A binder for this site on the peptide methionine sulfoxide reductase MsrA of Leptospira borgpetersenii serovar Hardjo-bovis faced a problem of mixed chemistry. The surface was rich in aromatic rings, which offer greasy faces to cover, yet many carried polar groups and lay among amides and charges. Burying such a surface displaces water, whose hydrogen bonds then need replacing.

Target sequence: MEQATLGGGCFWCLEAVYQMVEGIESVVSGYAAGQTKNPDYRSVCSGTTGHAETVQITFDSKVISYFEILEIFWISHDPTTLNRQGNDVGTQYRSIILYHSPEQKKQAEQSIQKAGEHFSDPIVTQVEILKEFYPAEDYHQNYFRTNPKQAYCHYVIKPKIDKYLKTGFKVKKEGS

Starting binder, 65 residues: NRREELRRELRERLDRRFDESEEVAVEALEEAMERGDEERVGRVLRVLRALLDTYPIMLQEIQEI

The binder addressed the site with two helices. Each trial mutated the best design so far, called the incumbent, and was compared with it. All structures and outcomes came from computational prediction, and real binding may differ.

## Trial 1: V26Y, M33V and P56F

For V26Y, M33V and P56F together, the prediction was stronger binding. In the second helix, P56 had rested against the target's Y41 and Y139, and F56 also reached W12, H140 and Y143. In the first helix, V26 had only grazed the target's A151 and Y155, whereas Y26 lay against both, along with Q150 and H154. V33 kept methionine's contact with target Y155.

The larger rings plausibly covered more aromatic surface, although no mutation could be credited alone. This variant became the incumbent.

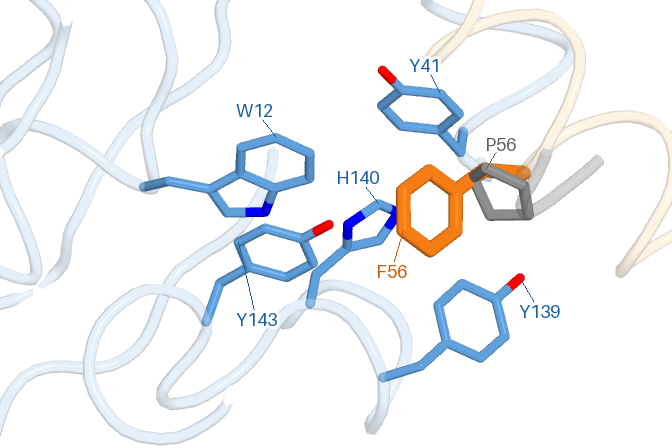
P56F among target W12, Y41, Y139, H140 and Y143, with the old side chain gray, the new one orange and target residues blue. These views use one predicted model apiece and draw its polar contacts as dashes; the discussion ignores those that don't recur across predictions.

## Trial 2: R49K

The computed verdict on R49K was a large loss. In the second helix, R49 had formed hydrogen bonds to the target's Y41, Y93 and Y152 and a salt bridge with D88. Lysine kept the bonds to Y41 and Y93 but merely touched the other partners. Charge alone appeared insufficient, probably because arginine's flat guanidinium group can donate hydrogen bonds across a wider span than lysine's amino group.

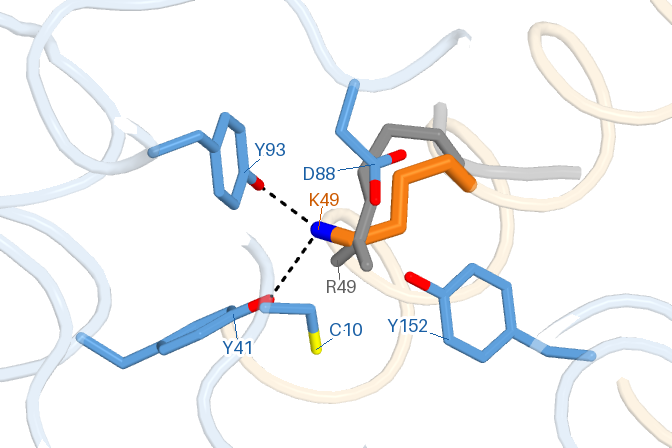
R49K beside target Y41, D88, Y93 and Y152.

## Trial 3: Y55R

Bearing Y55R, the binder was predicted to hold the target far less strongly. Neither side chain at this second-helix position made a steady target contact in the incumbent's setting. Elsewhere, binder E22 lost its packing on target Q150 and A151 and its bond to the A151 backbone, while gaining a hydrogen bond to Q150. The tyrosine may have supported the binder's own structure, but the contacts left the size of the loss unexplained.

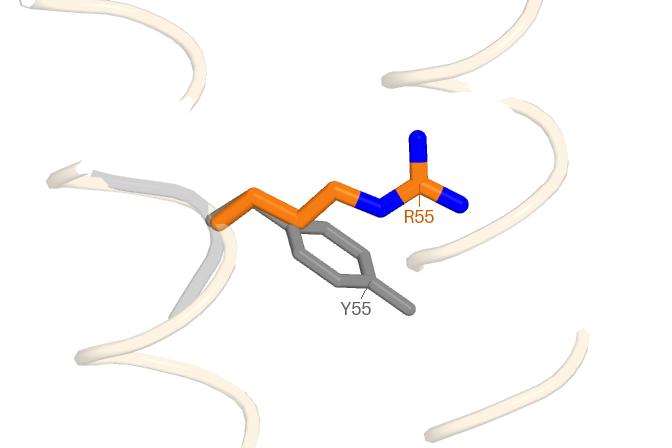
Y55R, with no target residue near enough to draw.

## Trial 4: N1G

Where N1G was made, the modelled affinity was essentially preserved. The residue lay in a loop at the binder's amino terminus, without steady target contact as either asparagine or glycine. The incumbent stayed, as it did after every tie.

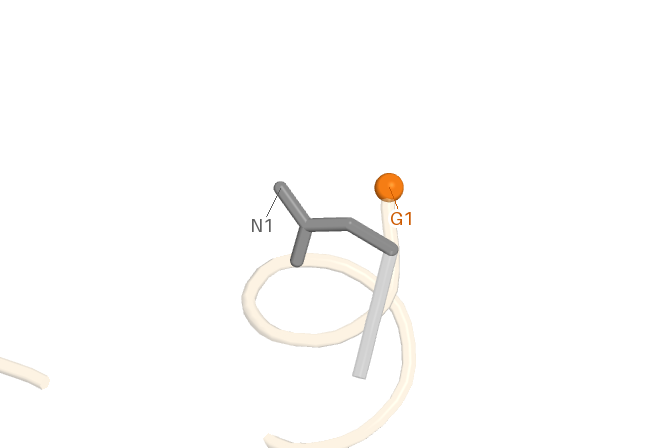
N1G, with no target residue within drawing range.

## Trial 5: L29E, E30L and L45I

With L29E, E30L and L45I, the predicted association deteriorated. In the first helix, position 29 still touched target Y155, and position 30 still bonded to it through the binder's backbone. In the second, I45 retained leucine's contacts with target N87 and V156. However, binder Y26, V33 and L48 lost contact with target Q150, Y155 and Y152, respectively. A carboxylate against a ring, or a branched isoleucine in the helix, may have unsettled the fit, but the causes could not be separated.

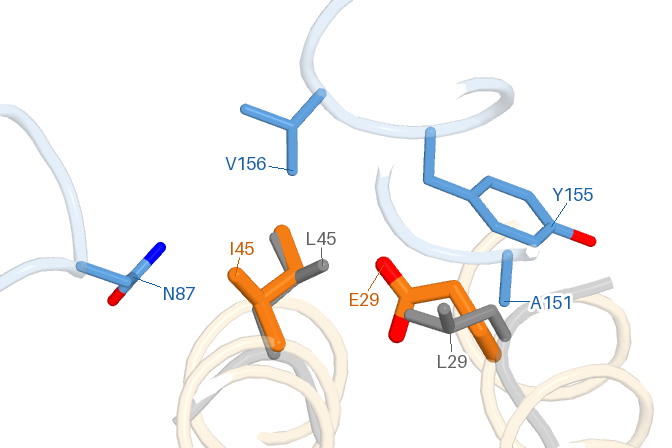
L45I and L29E near target N87, A151, Y155 and V156.

## Trial 6: F56M

The prediction for F56M was that binding went down. Methionine reached the same target residues as phenylalanine, W12, Y41, Y139, H140 and Y143, and added a hydrogen bond from the binder's backbone to Y139. Touching the same neighbours was apparently not enough. A flexible chain probably filled this aromatic pocket less well than a rigid, flat ring.

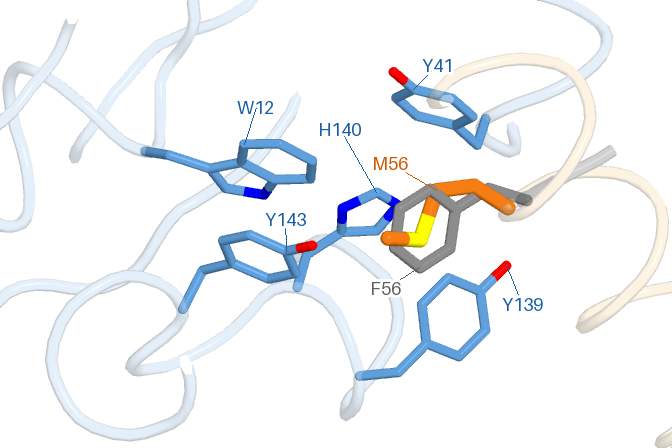
F56M among target W12, Y41, Y139, H140 and Y143.

## Trial 7: E22T, F56R and Q60N

E22T, F56R and Q60N drew a computed verdict of heavy loss. The variant could not be placed reliably on the target, so its contacts were unknown. In the incumbent, E22 had bonded to the backbone of target A151, F56 had occupied the aromatic pocket, and Q60 had bonded to target D40. Putting a charge among the rings was a plausible cause, though either shortened side chain could have contributed.

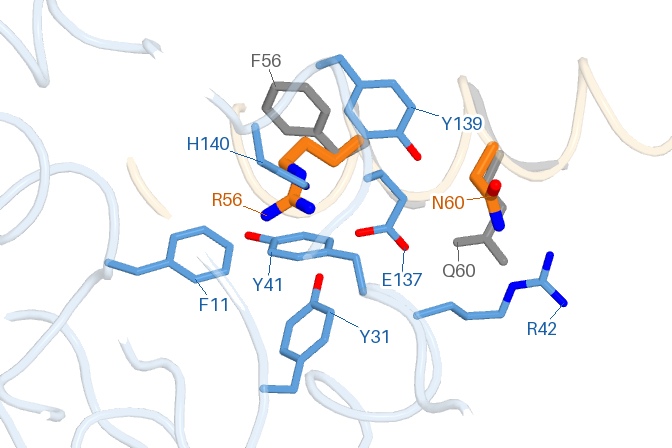
F56R and Q60N, with the variant laid onto the earlier design's pose, near target Y41, R42, Y139 and H140.

## Trial 8: E30Q, R49N and Q60K

Carrying E30Q, R49N and Q60K, the binder was expected to bind much more weakly. No trustworthy arrangement of the complex emerged. Asparagine, short and neutral, seemed unlikely to replace R49 between the target's D88 and tyrosines. Yet the mutations also altered binder residues that had bonded to target Y155 and D40, so the blame could not be assigned to position 49 alone.

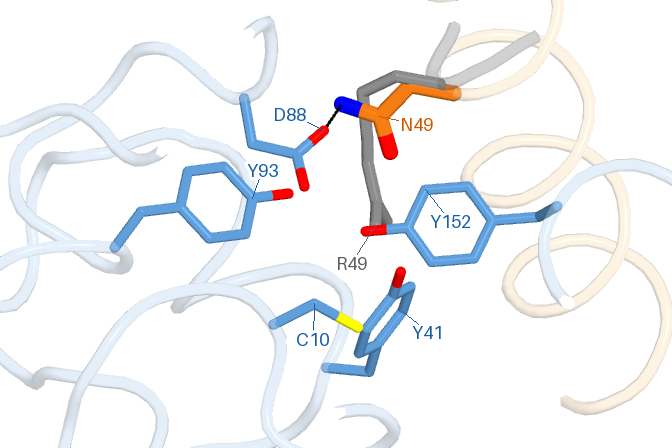
R49N with target Y41, D88, Y93 and Y152.

## Trial 9: R49M

Where R49M was introduced, the predicted affinity fell steeply. Methionine kept only a packing contact with target Y152, giving up arginine's hydrogen bonds and its salt bridge with D88. Farther along the helix, binder E64 lost its salt bridge with target R42. Taken with the lysine result, this suggested that position 49 needed both arginine's charge and its hydrogen-bonding geometry.

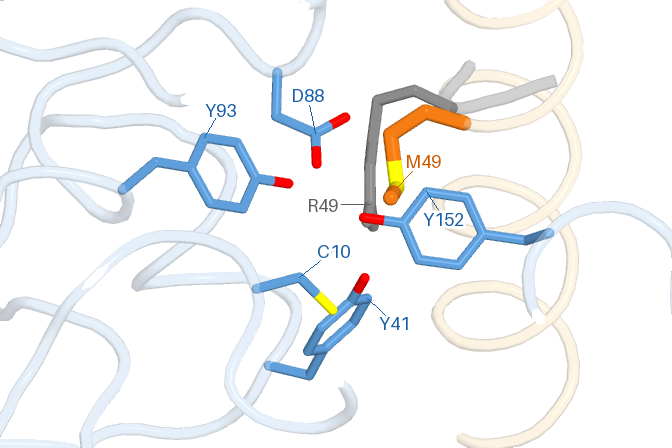
R49M near target Y41, D88, Y93 and Y152.

## Trial 10: G42V, L59V and E61L

With G42V, L59V and E61L, all in the second helix, the modelled association seemed to hold. Binder position 42 still only brushed target N87, and V59 kept leucine's contact with target Y139. L61 replaced glutamate's salt bridge to target R42 with simple packing. That ion pair appeared dispensable here, perhaps because water competes well for charges at the edge of an interface.

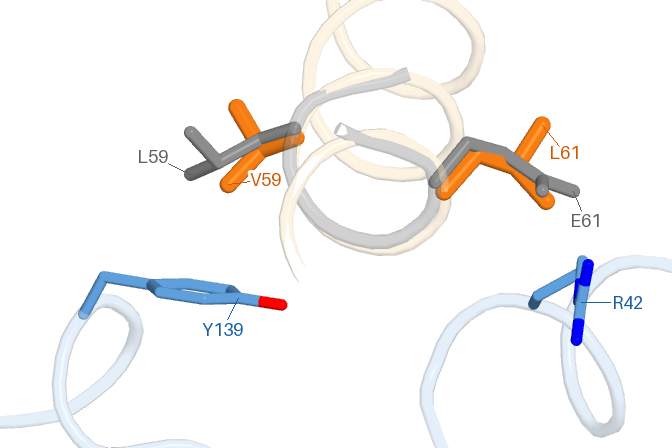
L59V and E61L beside target R42 and Y139.

## Trial 11: R46N

For R46N, predicted binding was about level. In the second helix, R46 had leaned on target N87, and asparagine formed a hydrogen bond to it instead. The backbone of binder G42 also bonded to N87, while binder R49 lost its packing on target Y152. Amides pair readily, but these exchanges brought no evident net benefit.

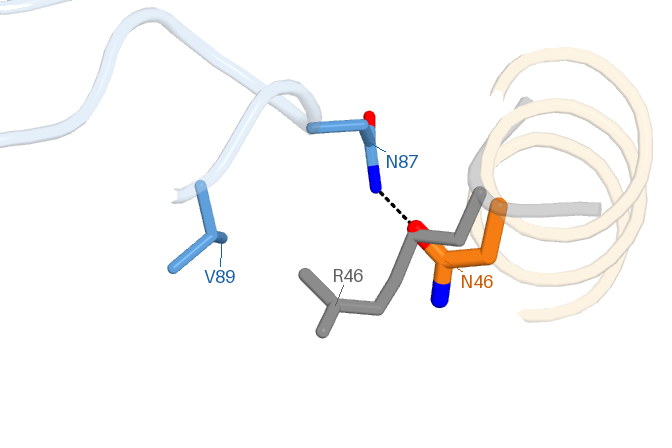
R46N next to target N87 and V89.

## Trial 12: L52F

The computed verdict on L52F was a severe loss. From the second helix, L52 had nestled against the target's W12 and Y152. Phenylalanine kept both and added Q150, while binder R49 lost its packing on target Y152. That last change had been tolerated with R46N, so the contacts gave no clear explanation. The ring may simply have been too bulky for a space that suited leucine.

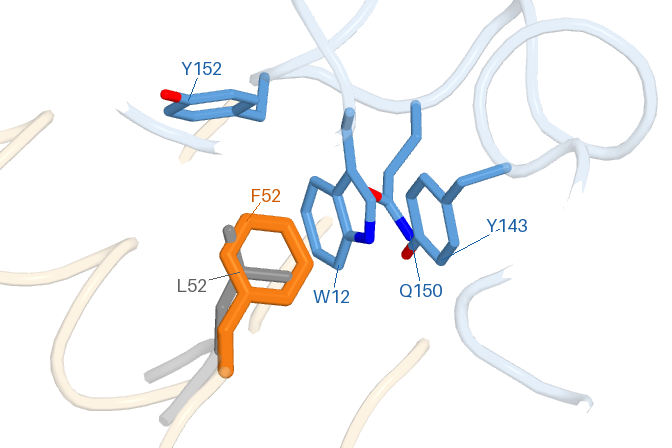
L52F among target W12, Y143, Q150 and Y152.

## Trial 13: E22D

Bearing E22D, the binder was predicted to bind the target more strongly. In the first helix, aspartate kept glutamate's contacts with target Q150 and A151, including the hydrogen bond to the A151 backbone. Nearby, binder Y26 gave up touching target Q150 and gained a hydrogen bond to H154. The shorter side chain may have made the same bond with less flexibility to lose, while letting the tyrosine settle. This variant became the incumbent.

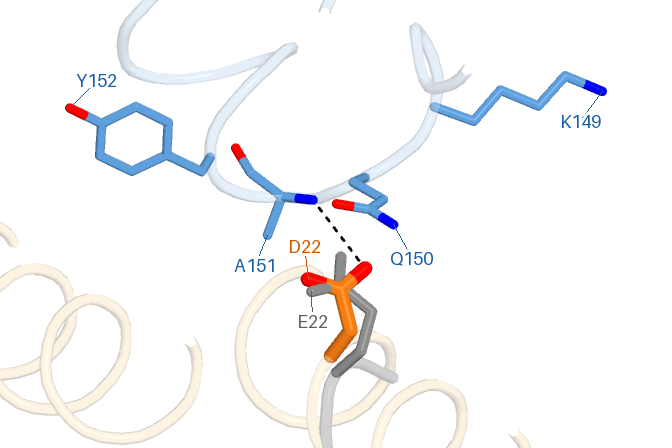
E22D beside target K149, Q150, A151 and Y152.

## Trial 14: L45F, F56D and E64K

Where L45F, F56D and E64K were combined, the modelled affinity dropped sharply. D56 touched target Y41 and bonded to H140, but lost phenylalanine's contacts with W12, Y139 and Y143. K64 abandoned the salt bridge with target R42. F45 added target Y155 to leucine's contacts, while binder R46 and Q60 lost their bonds to target N87 and D40. A small charged group in the aromatic pocket was the likeliest cause, though it was not tested alone.

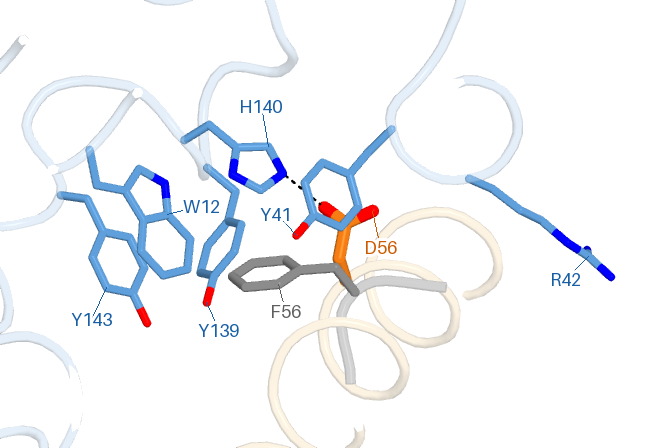
F56D among target W12, Y41, Y139, H140 and Y143.

## Trial 15: F18R

With F18R, the predicted association was little changed. Both side chains only skimmed target Q150 from the first helix, and a new contact between binder D53 and target C45 made no apparent difference. Tolerance of so different a residue suggested that position 18 lay at the margin of the site.

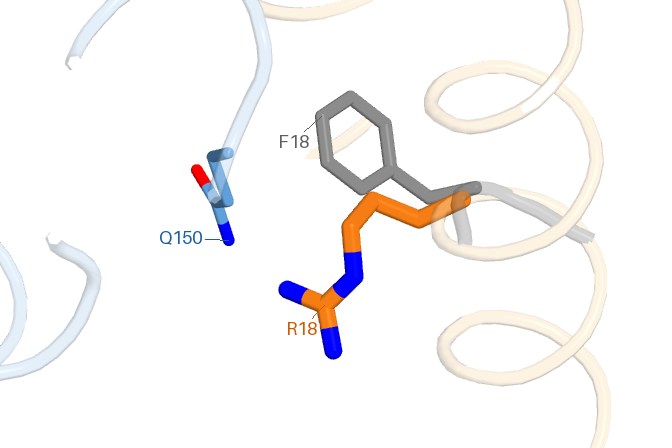
F18R near target Q150.

## Trial 16: F56Y, L59F and E64L

For F56Y, L59F and E64L, the prediction was roughly unchanged binding. Y56 kept phenylalanine's pocket contacts and added a hydrogen bond to target Y143. F59 lay against target Y139 as leucine had, and L64 lost the salt bridge to target R42. Gains and losses might have cancelled, but the result was consistent with either ring suiting the pocket.

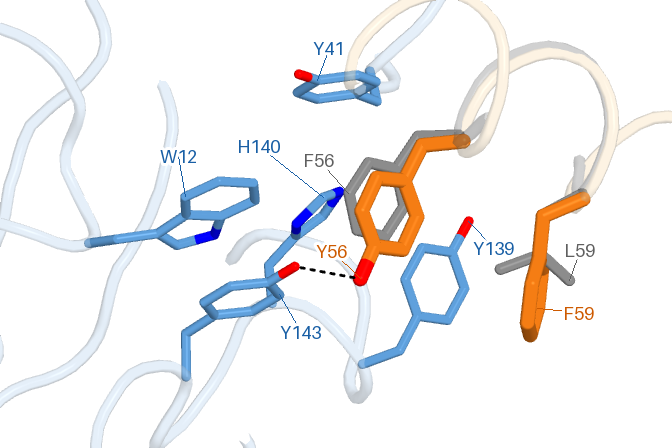
F56Y and L59F with target W12, Y41, Y139, H140 and Y143.

## Trial 17: F18A, A25K and L59V

The computed verdict on F18A, A25K and L59V was neutral. In the first helix, A18 and K25 gave up faint contacts with target Q150 and A151, respectively. V59 again maintained the contact with target Y139. These positions seemed to demand little in the way of exact shape.

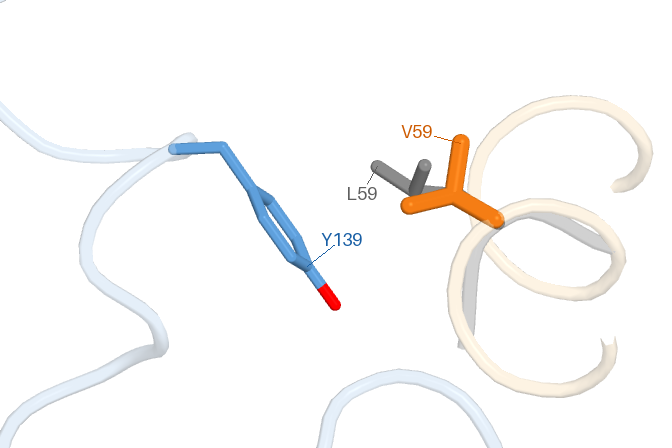
L59V beside target Y139.

## Trial 18: L52K

Bearing L52K, the binder was expected to bind less strongly. Lysine still lay against target W12 and gained a hydrogen bond to Y41, but lost leucine's contact with Y152, as did binder L48. The new bond probably failed to repay the cost of removing water from a charge among the rings. Together with L52F, this pointed to a preference for a moderately sized aliphatic residue.

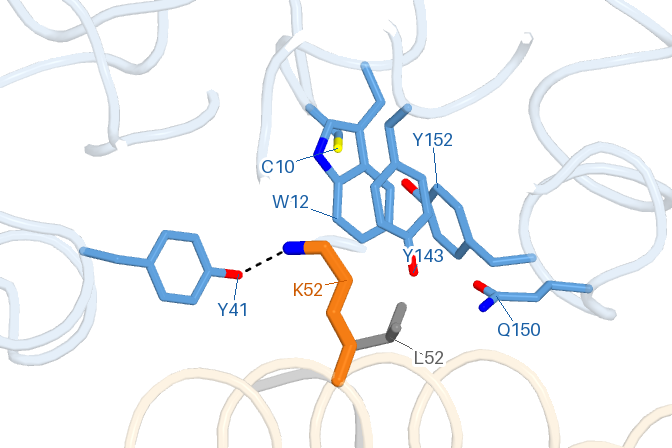
L52K among target W12, Y41, Y143 and Y152.

## What the predictions favored

The best design was the incumbent from trial 13, carrying E22D, V26Y, M33V and P56F. It was predicted to bind better than the starting design, and its interface was modelled with confidence.

Final sequence: NRREELRRELRERLDRRFDESDEVAYEALEEAVERGDEERVGRVLRVLRALLDTYFIMLQEIQEI

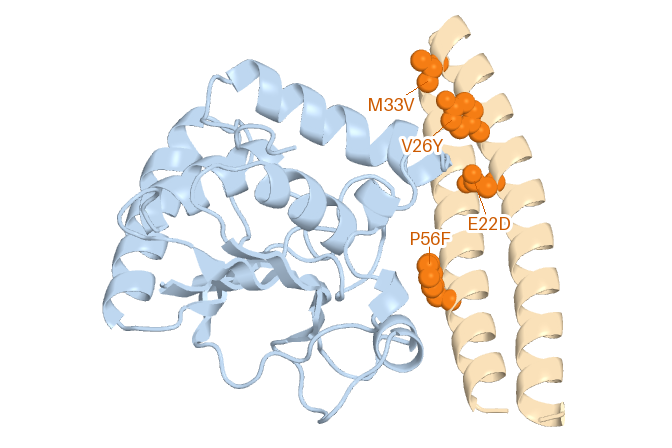
The whole final complex, with the target pale blue, the binder pale orange and the side chains that differ from the start as orange spheres.

The predictions favored a second helix with arginine at 49, linking target D88, Y41, Y93 and Y152; leucine at 52, against target W12 and Y152; and phenylalanine, or possibly tyrosine, at 56, in the pocket of target W12, Y41, Y139, H140 and Y143. On the first helix, they favored aspartate at 22, bonded to the backbone of target A151. The best design also had tyrosine at 26 beside target H154, and nonpolar L29 and V33 against target Y155, though these were never tested singly.

Binder positions 1, 18, 25, 42, 46, 59, 61 and 64 tolerated the substitutions tried, some only in combination. The predictions argued against replacing R49, even with lysine, against a ring or a positive charge at 52, and against methionine or, less certainly, a charged residue at 56. They also favored keeping Y55 over arginine, despite its lack of a steady target contact.